# Replacements in a nanobody against ribosome-binding factor A

The target is ribosome-binding factor A from Zavarzinella: MSRRHSFRRSAPRTPPSDSSRFGPPKQPADRKTLQLCAQVKDALVWAHGSVTKDERLATCTVEAVEPLPGGNRLLVRIGVPPDVSATDVAAALAAAGPTLRLEVAQAITRRKAPELVYLPVPGR

The starting nanobody, numbered sequentially along its chain: EVQLVESGGGLVQAGGSLRLSCVASGIDLKDFVLAWYRQPPGNERDWVATIYDETTLYADSVKGRFTVSRDNAKNTLYLQMNSLEPEDTATYYCWDPERNIWGQGTLVTVSS

Folding the sequences together gives this model.
Amino acid sequence: MSRRHSFRRSAPRTPPSDSSRFGPPKQPADRKTLQLCAQVKDALVWAHGSVTKDERLATCTVEAVEPLPGGNRLLVRIGVPPDVSATDVAAALAAAGPTLRLEVAQAITRRKAPELVYLPVPGR
Amino acid sequence: EVQLVESGGGLVQAGGSLRLSCVASGIDLKDFVLAWYRQPPGNERDWVATIYDETTLYADSVKGRFTVSRDNAKNTLYLQMNSLEPEDTATYYCWDPERNIWGQGTLVTVSS
Repeated sequence: MSRRHSFRRSAPRTPPSDSSRFGPPKQPADRKTLQLCAQVKDALVWAHGSVTKDERLATCTVEAVEPLPGGNRLLVRIGVPPDVSATDVAAALAAAGPTLRLEVAQAITRRKAPELVYLPVPGR
Repeated sequence: EVQLVESGGGLVQAGGSLRLSCVASGIDLKDFVLAWYRQPPGNERDWVATIYDETTLYADSVKGRFTVSRDNAKNTLYLQMNSLEPEDTATYYCWDPERNIWGQGTLVTVSS
């Protein structure tokens, strides 16, 4: 439950169902969660090109890291160059997953590394 | 044990619409990242759309024409395709990136 319940009172209607979701449209994610996403992104930018042996991953970009619902899971959007197969990248990421997760665990300040869900999409 | 099965493909005229379904078994779709990809004839699979939680993402080439959604009661992922163009001709696949599991695909052919 957001305790910072918001906020702009211009609507005349007040049907009970519209409970005035007029607070911030989405809460800023927990500050620790945003910091985690930034730390994980930095770790993956380093690791996906430097630590894995798969040159296809080296040509990809880490475009975003975002929280997923259900706690301790993060979505990692991977930009795939147009001359690289997205299905090959998906397989390479699955194979490199344990290595990448270890690199993330070493880089973050948390006791438990989050689960990472990789989504290869066209770059840019 | 997880399986994804696509259906709903077929032949349609340019400007037409189709709705594809992907029925999942072995997982509860509401908690997972799911995606649609397509493979045009003679080409690699390209990303089309992704849904997770309340978020939907679309490739630029389909924005405004395609809508991804899910029905958690039926454990089914949908792709509503409107204003179809011949360039949309492809085999369409649903994919669970967390488990790296693909469906078998359903063919969509858009004729001029």

All structures and binding outcomes here come from computation, with no experimental measurement behind them.

## Step 1: D31L+L57S

What follows from D31L in the binder's CDR1 together with L57S in CDR2?

Predicted affinity is about the same, so the starting sequence remains the working design. Position 31 hydrogen-bonds to target R73 through its backbone, which leucine preserves. S57 trades glancing contacts with target R77 and L119 for a hydrogen bond to R77, with no evident net benefit.

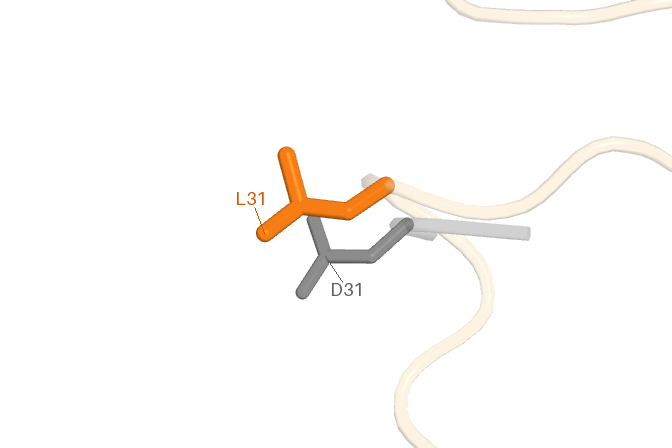
D31L, with no target residue near enough to draw; close-ups show old side chains in gray, new ones in orange and target residues in blue. In every panel, a dashed line is a polar contact in that particular model; the text follows the consensus of the predictions, so the two can differ.

## Step 2: Y52G

How does the design respond to Y52G in CDR2?

Predicted affinity is far lower, and Y52 stays. The tyrosine hydrogen-bonds to target E66 and rests against L68 and L75. Glycine has no side chain for either role, which probably explains why the complex cannot be modelled reliably.

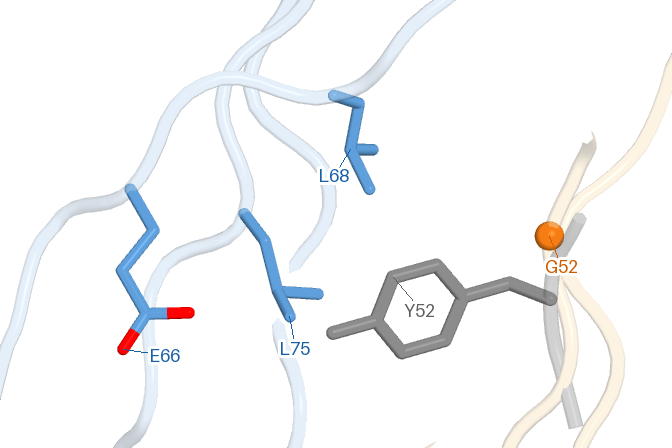
Y52G beside target E66, L68 and L75.

## Step 3: D53L+E98Q

What happens when D53L+E98Q neutralizes two acidic binder residues?

The pair lowers predicted affinity and is dropped. D53 lies against target P69, while E98 forms a salt bridge with target R73 and touches V117. The variant's placement is uncertain; losing the charge pair is a plausible cause, but either replacement could contribute.

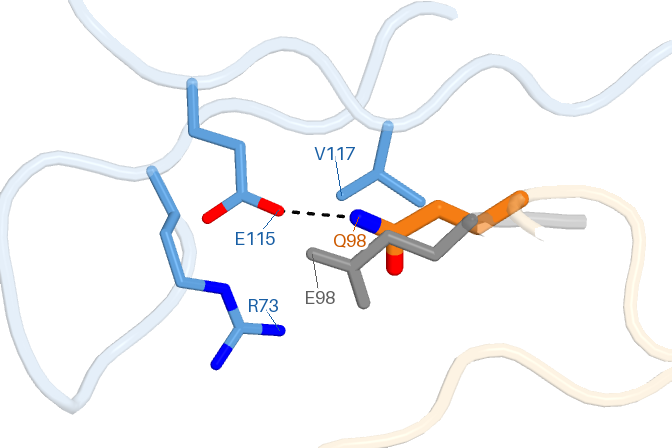
E98Q near target R73, E115 and V117.

## Step 4: V33I

Does V33I, one carbon larger in CDR1, make a difference?

Predicted affinity hardly moves, and valine is retained. V33 sits against target L68, L75 and V117, whereas isoleucine only grazes L68 and V117. A similar hydrophobic residue seems tolerated despite the lighter contact.

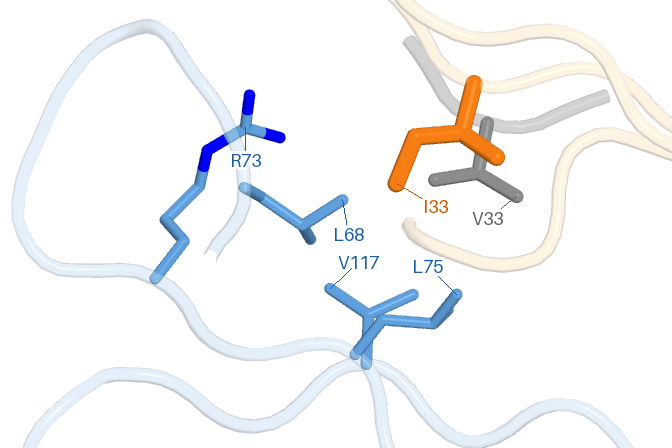
V33I among target L68, R73, L75 and V117.

## Step 5: Y52L

What does Y52L do?

It gives lower predicted affinity and is set aside. Leucine still meets target L68 and L75 but cannot hydrogen-bond to E66. Even with a new contact between binder N100 and target A94, hydrophobic packing apparently cannot stand in for tyrosine's ring and hydroxyl.

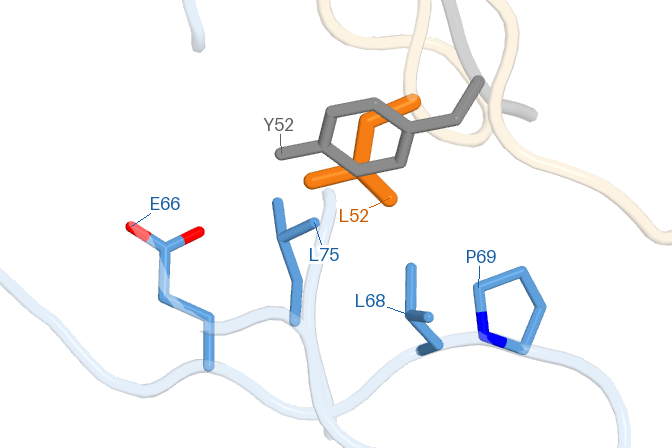
Y52L with target E66, L68, P69 and L75.

## Step 6: T56I

How does the more hydrophobic T56I fare in CDR2?

Predicted affinity is essentially unchanged, so T56 remains. Neither side chain makes lasting contact with the target, which likely explains the indifference.

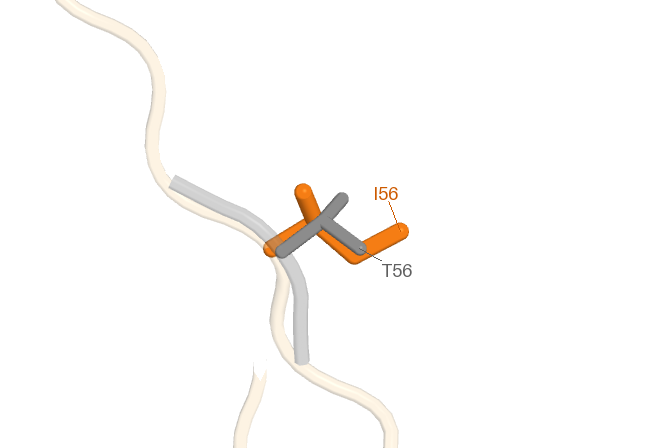
T56I, with no target residue close enough to show.

## Step 7: Y52K

What comes of the positive charge introduced by Y52K?

Predicted affinity is lower, and the working design keeps tyrosine. Lysine turns the hydrogen bond with target E66 into a salt bridge, bonds to the backbone of P67 and still touches L68 and L75. These contacts do not explain the loss, though a rigid ring may fit better than a flexible chain.

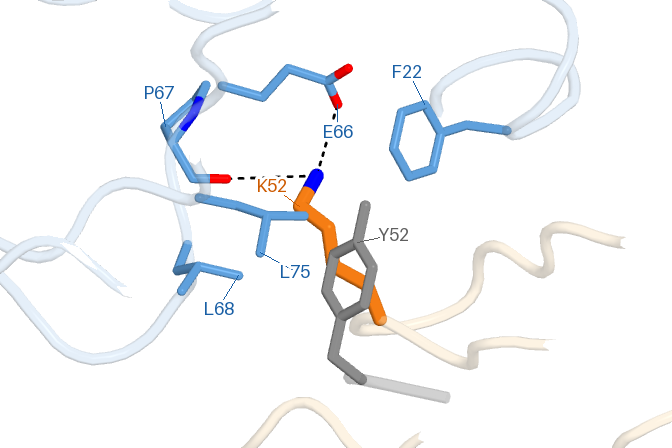
Y52K alongside target E66, P67, L68 and L75.

## Step 8: L57A

What is the effect of shortening a CDR2 side chain with L57A?

Predicted affinity holds level, and the replacement is not adopted. Faint contacts with target R77 and L119 give way to one with F22. Binder W47 also meets F22, and binder K63 hydrogen-bonds to the backbone of target S20, so extra contacts need not improve a design.

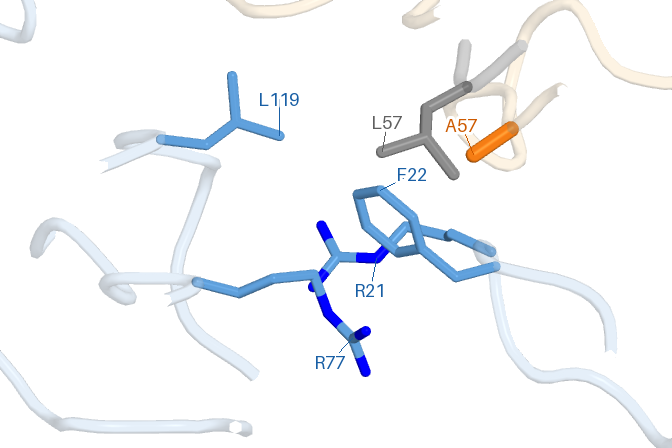
L57A near target R21, F22, R77 and L119.

## Step 9: D31S+P97M

How does D31S in CDR1 combine with P97M in CDR3?

The result is lower predicted affinity, and neither is kept. Beforehand, the D31 backbone bonds to target R73 and P97 leans on target V117; afterwards, no dependable binding arrangement emerges. Since serine retains the backbone, methionine's bulk is a reasonable but unproven suspect.

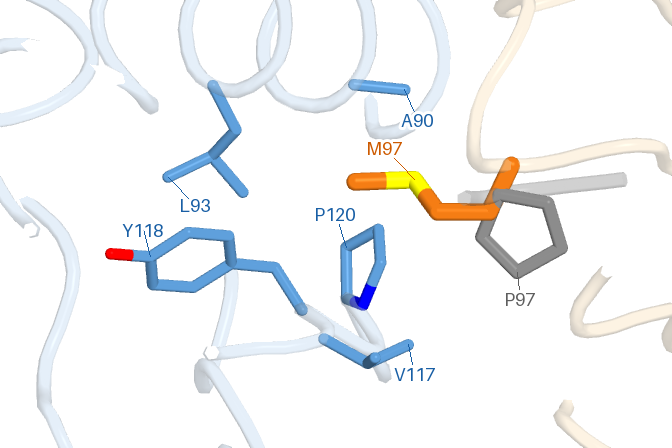
P97M with target A90, L93, V117, Y118 and P120.

## Step 10: D53M

Where does D53M leave the design?

Predicted affinity falls, so D53 stays. Both residues lie against target P69, and the contacts offer no explanation. A long nonpolar side chain may suit this CDR2 position poorly.

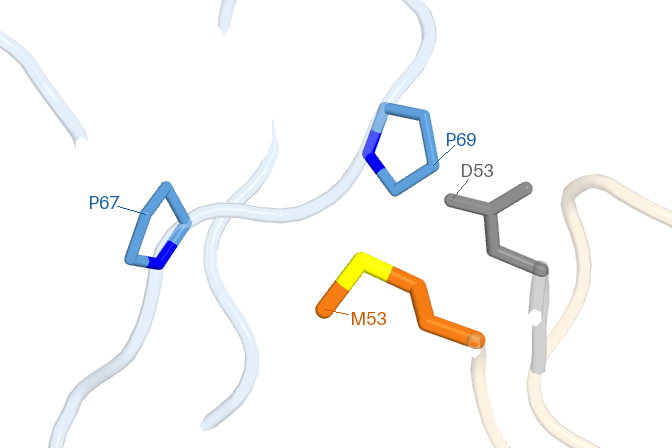
D53M beside target P67 and P69.

## Step 11: N100Y

What happens when N100Y puts an aromatic ring in CDR3?

Predicted affinity is higher, and N100Y enters the working design. Asparagine only brushes target A90, A91 and A94. Tyrosine settles against them and hydrogen-bonds to the backbone of A91. These small alanines probably leave a shallow helical surface that a broad ring covers well.

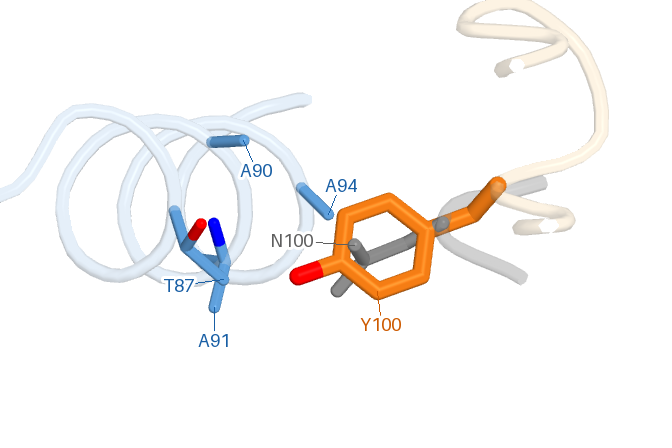
N100Y against target T87, A90, A91 and A94.

## Step 12: E98D

Does shortening the acidic side chain with E98D matter?

Predicted affinity is about equal to that of the N100Y working design, which stands. Aspartate preserves the salt bridge to target R73 and the contact with V117, suggesting that either acid can reach.

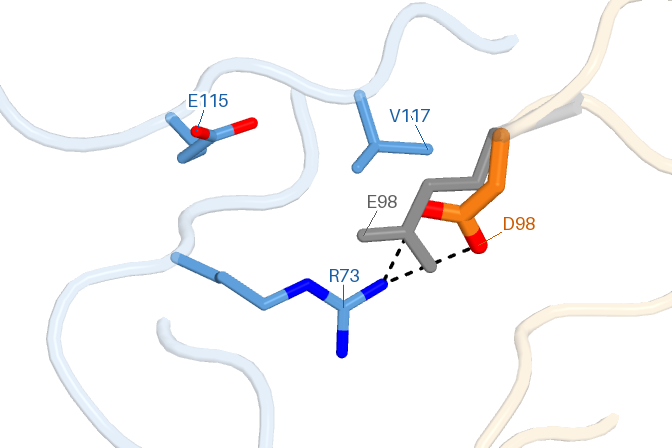
E98D facing target R73, E115 and V117.

## Step 13: V33S+E98F

What results from V33S+E98F?

Predicted affinity drops sharply, and both are discarded. Serine puts a polar group where valine meets target L68 and L75, while phenylalanine removes the charge that pairs with target R73. No trustworthy complex is obtained, and the two effects cannot be separated.

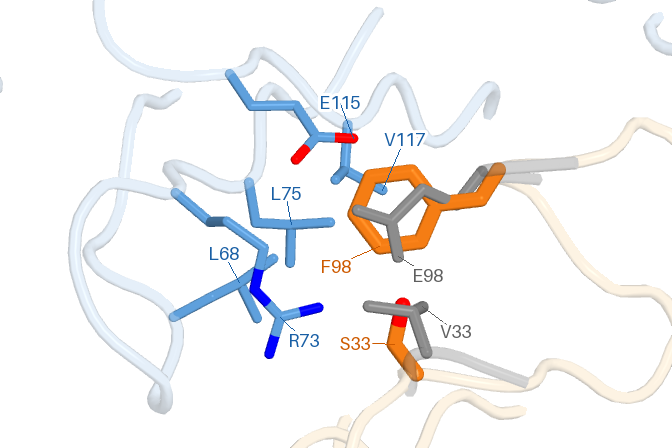
V33S+E98F amid target L68, R73, L75, E115 and V117.

## Step 14: V33Y+P97A

How does V33Y+P97A, enlarging one residue and trimming another, turn out?

Much lower predicted affinity rules the pair out. V33 normally contacts target L68 and L75, and P97 contacts target V117, but the variant cannot be positioned with confidence. Tyrosine may crowd the leucines, although this step alone cannot assign the loss.

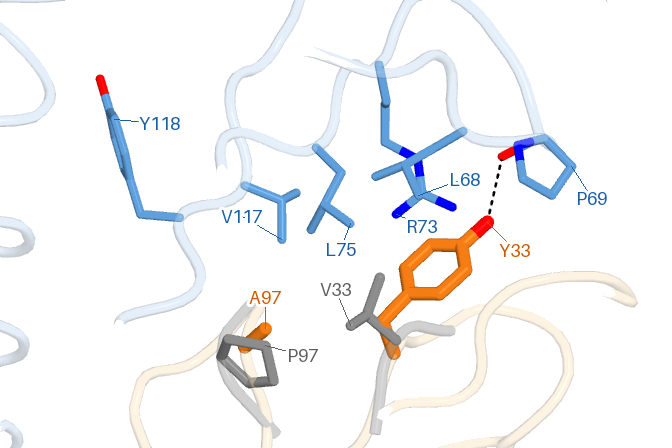
V33Y+P97A with target residues including L68, L75, V117 and Y118.

## Step 15: E98W

What does E98W bring to CDR3?

It lowers predicted affinity, so glutamate stays. The binder shifts, and tryptophan lies against target R73 and V117 without the former salt bridge. Packing beside the arginine appears to be worth less than pairing with its charge.

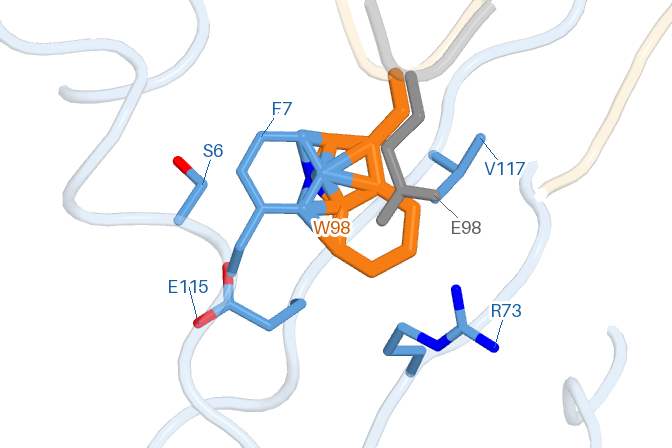
E98W near target S6, F7, R73, E115 and V117.

## Step 16: T50S+Y100F

What changes when T50S+Y100F removes a methyl and a hydroxyl?

Predicted affinity stays similar, and neither is carried forward. S50 loosens the contact with target L119; F100 keeps target A94 but loses A90 and A91, including the hydrogen bond. As the binder moves, its V33 reaches target V117 and its Y52 bonds to target R77, perhaps compensating.

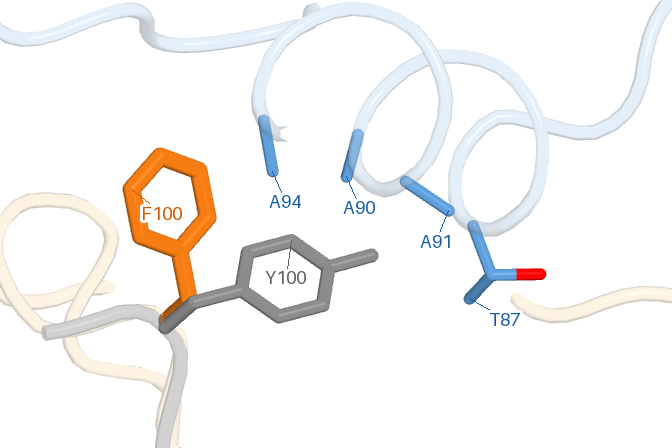
Y100F beside target T87, A90, A91 and A94.

## Step 17: A35F

How does the binder respond to A35F in CDR1?

Predicted affinity is far lower, and alanine remains. A35 just reaches target L119, while the phenylalanine variant has no convincing docked position. The ring probably lacks room, either against the target or within the nanobody.

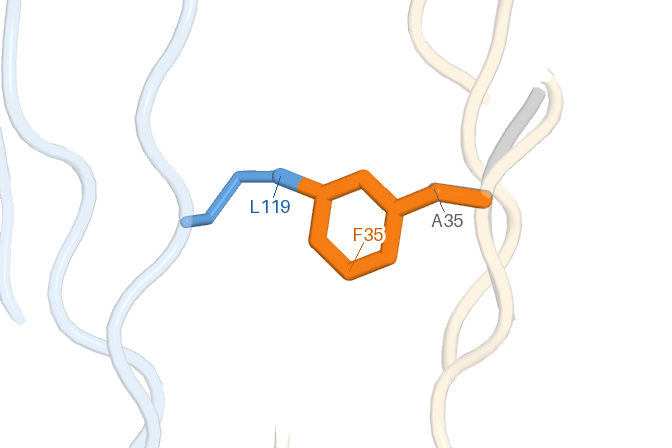
A35F next to target L119.

## Step 18: P97A

What does P97A do by itself?

Predicted affinity rises, and P97A joins N100Y in the working design. Where proline rests on target V117, alanine only skims V117 and Y118, but the binder shifts and its V33 gains contact with V117. Removing proline's ring may let CDR3 settle differently. This also points to V33Y as the likely problem in step 14.

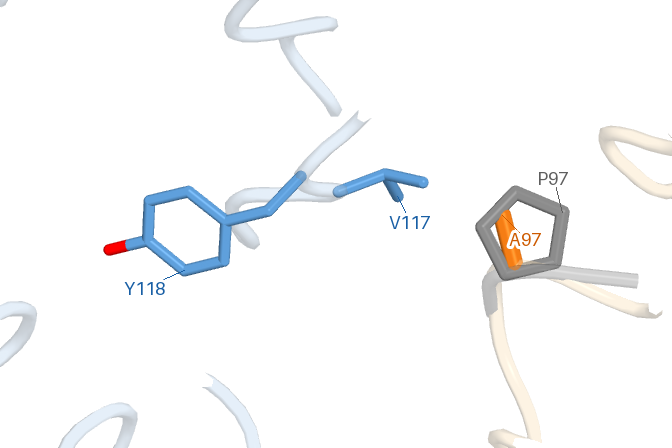
P97A beside target V117 and Y118.

## Step 19: D53G+E98D

What is the outcome of pairing D53G with E98D?

Predicted affinity is higher, and both are kept. G53 has less contact with target P69 than aspartate does. D98 maintains the salt bridge to target R73 and the contact with V117, despite sitting near the like-charged E115, and binder W95 gains target L119. E98D alone makes little difference in step 12, hinting at a role for glycine, but that design still has P97, so the credit stays with the pair.

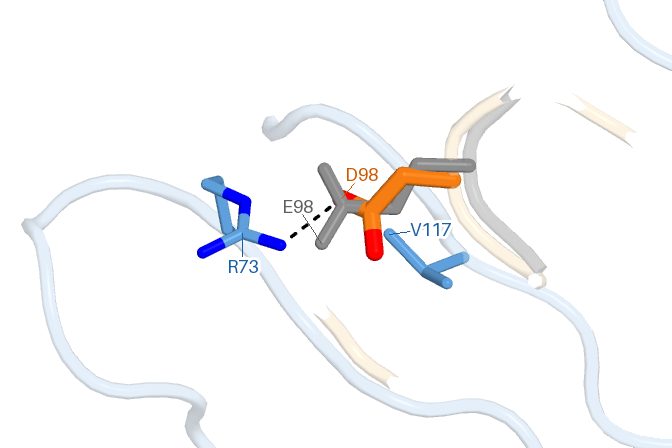
E98D with target R73 and V117.

## The design with D53G+P97A+E98D+N100Y

The best design overall has far higher predicted affinity than the start and a confidently modelled interface: EVQLVESGGGLVQAGGSLRLSCVASGIDLKDFVLAWYRQPPGNERDWVATIYGETTLYADSVKGRFTVSRDNAKNTLYLQMNSLEPEDTATYYCWDADRYIWGQGTLVTVSS

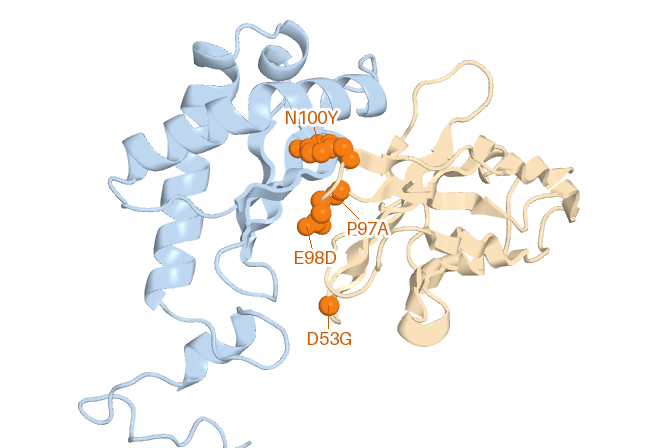
The whole final complex, with the target pale blue, the binder pale orange and side chains that differ from the start as orange spheres.

## What this target wants from a binder

Along the target's strands, the predictions favor tyrosine at binder position 52, bonding to target E66 while covering L68 and L75. They also favor a modest hydrophobic residue at 33, facing target L68, L75 and V117, and an acid at 98 to pair with target R73. On the target's helix, they favor an aromatic ring at 100, which finally rests on L93 and A94; its hydroxyl appears dispensable.

Binder Y37, E44, R45, W47 and W95 contact the target around S85–A90 and L119–P122, though no replacement tests them. Small residues are favored at binder positions 35 and 97, and possibly 53, while the replacements at 56 and 57 matter little.

The predictions argue against replacing Y52, removing the charge at 98, placing large rings at 33 or 35, or putting a long nonpolar side chain at 53.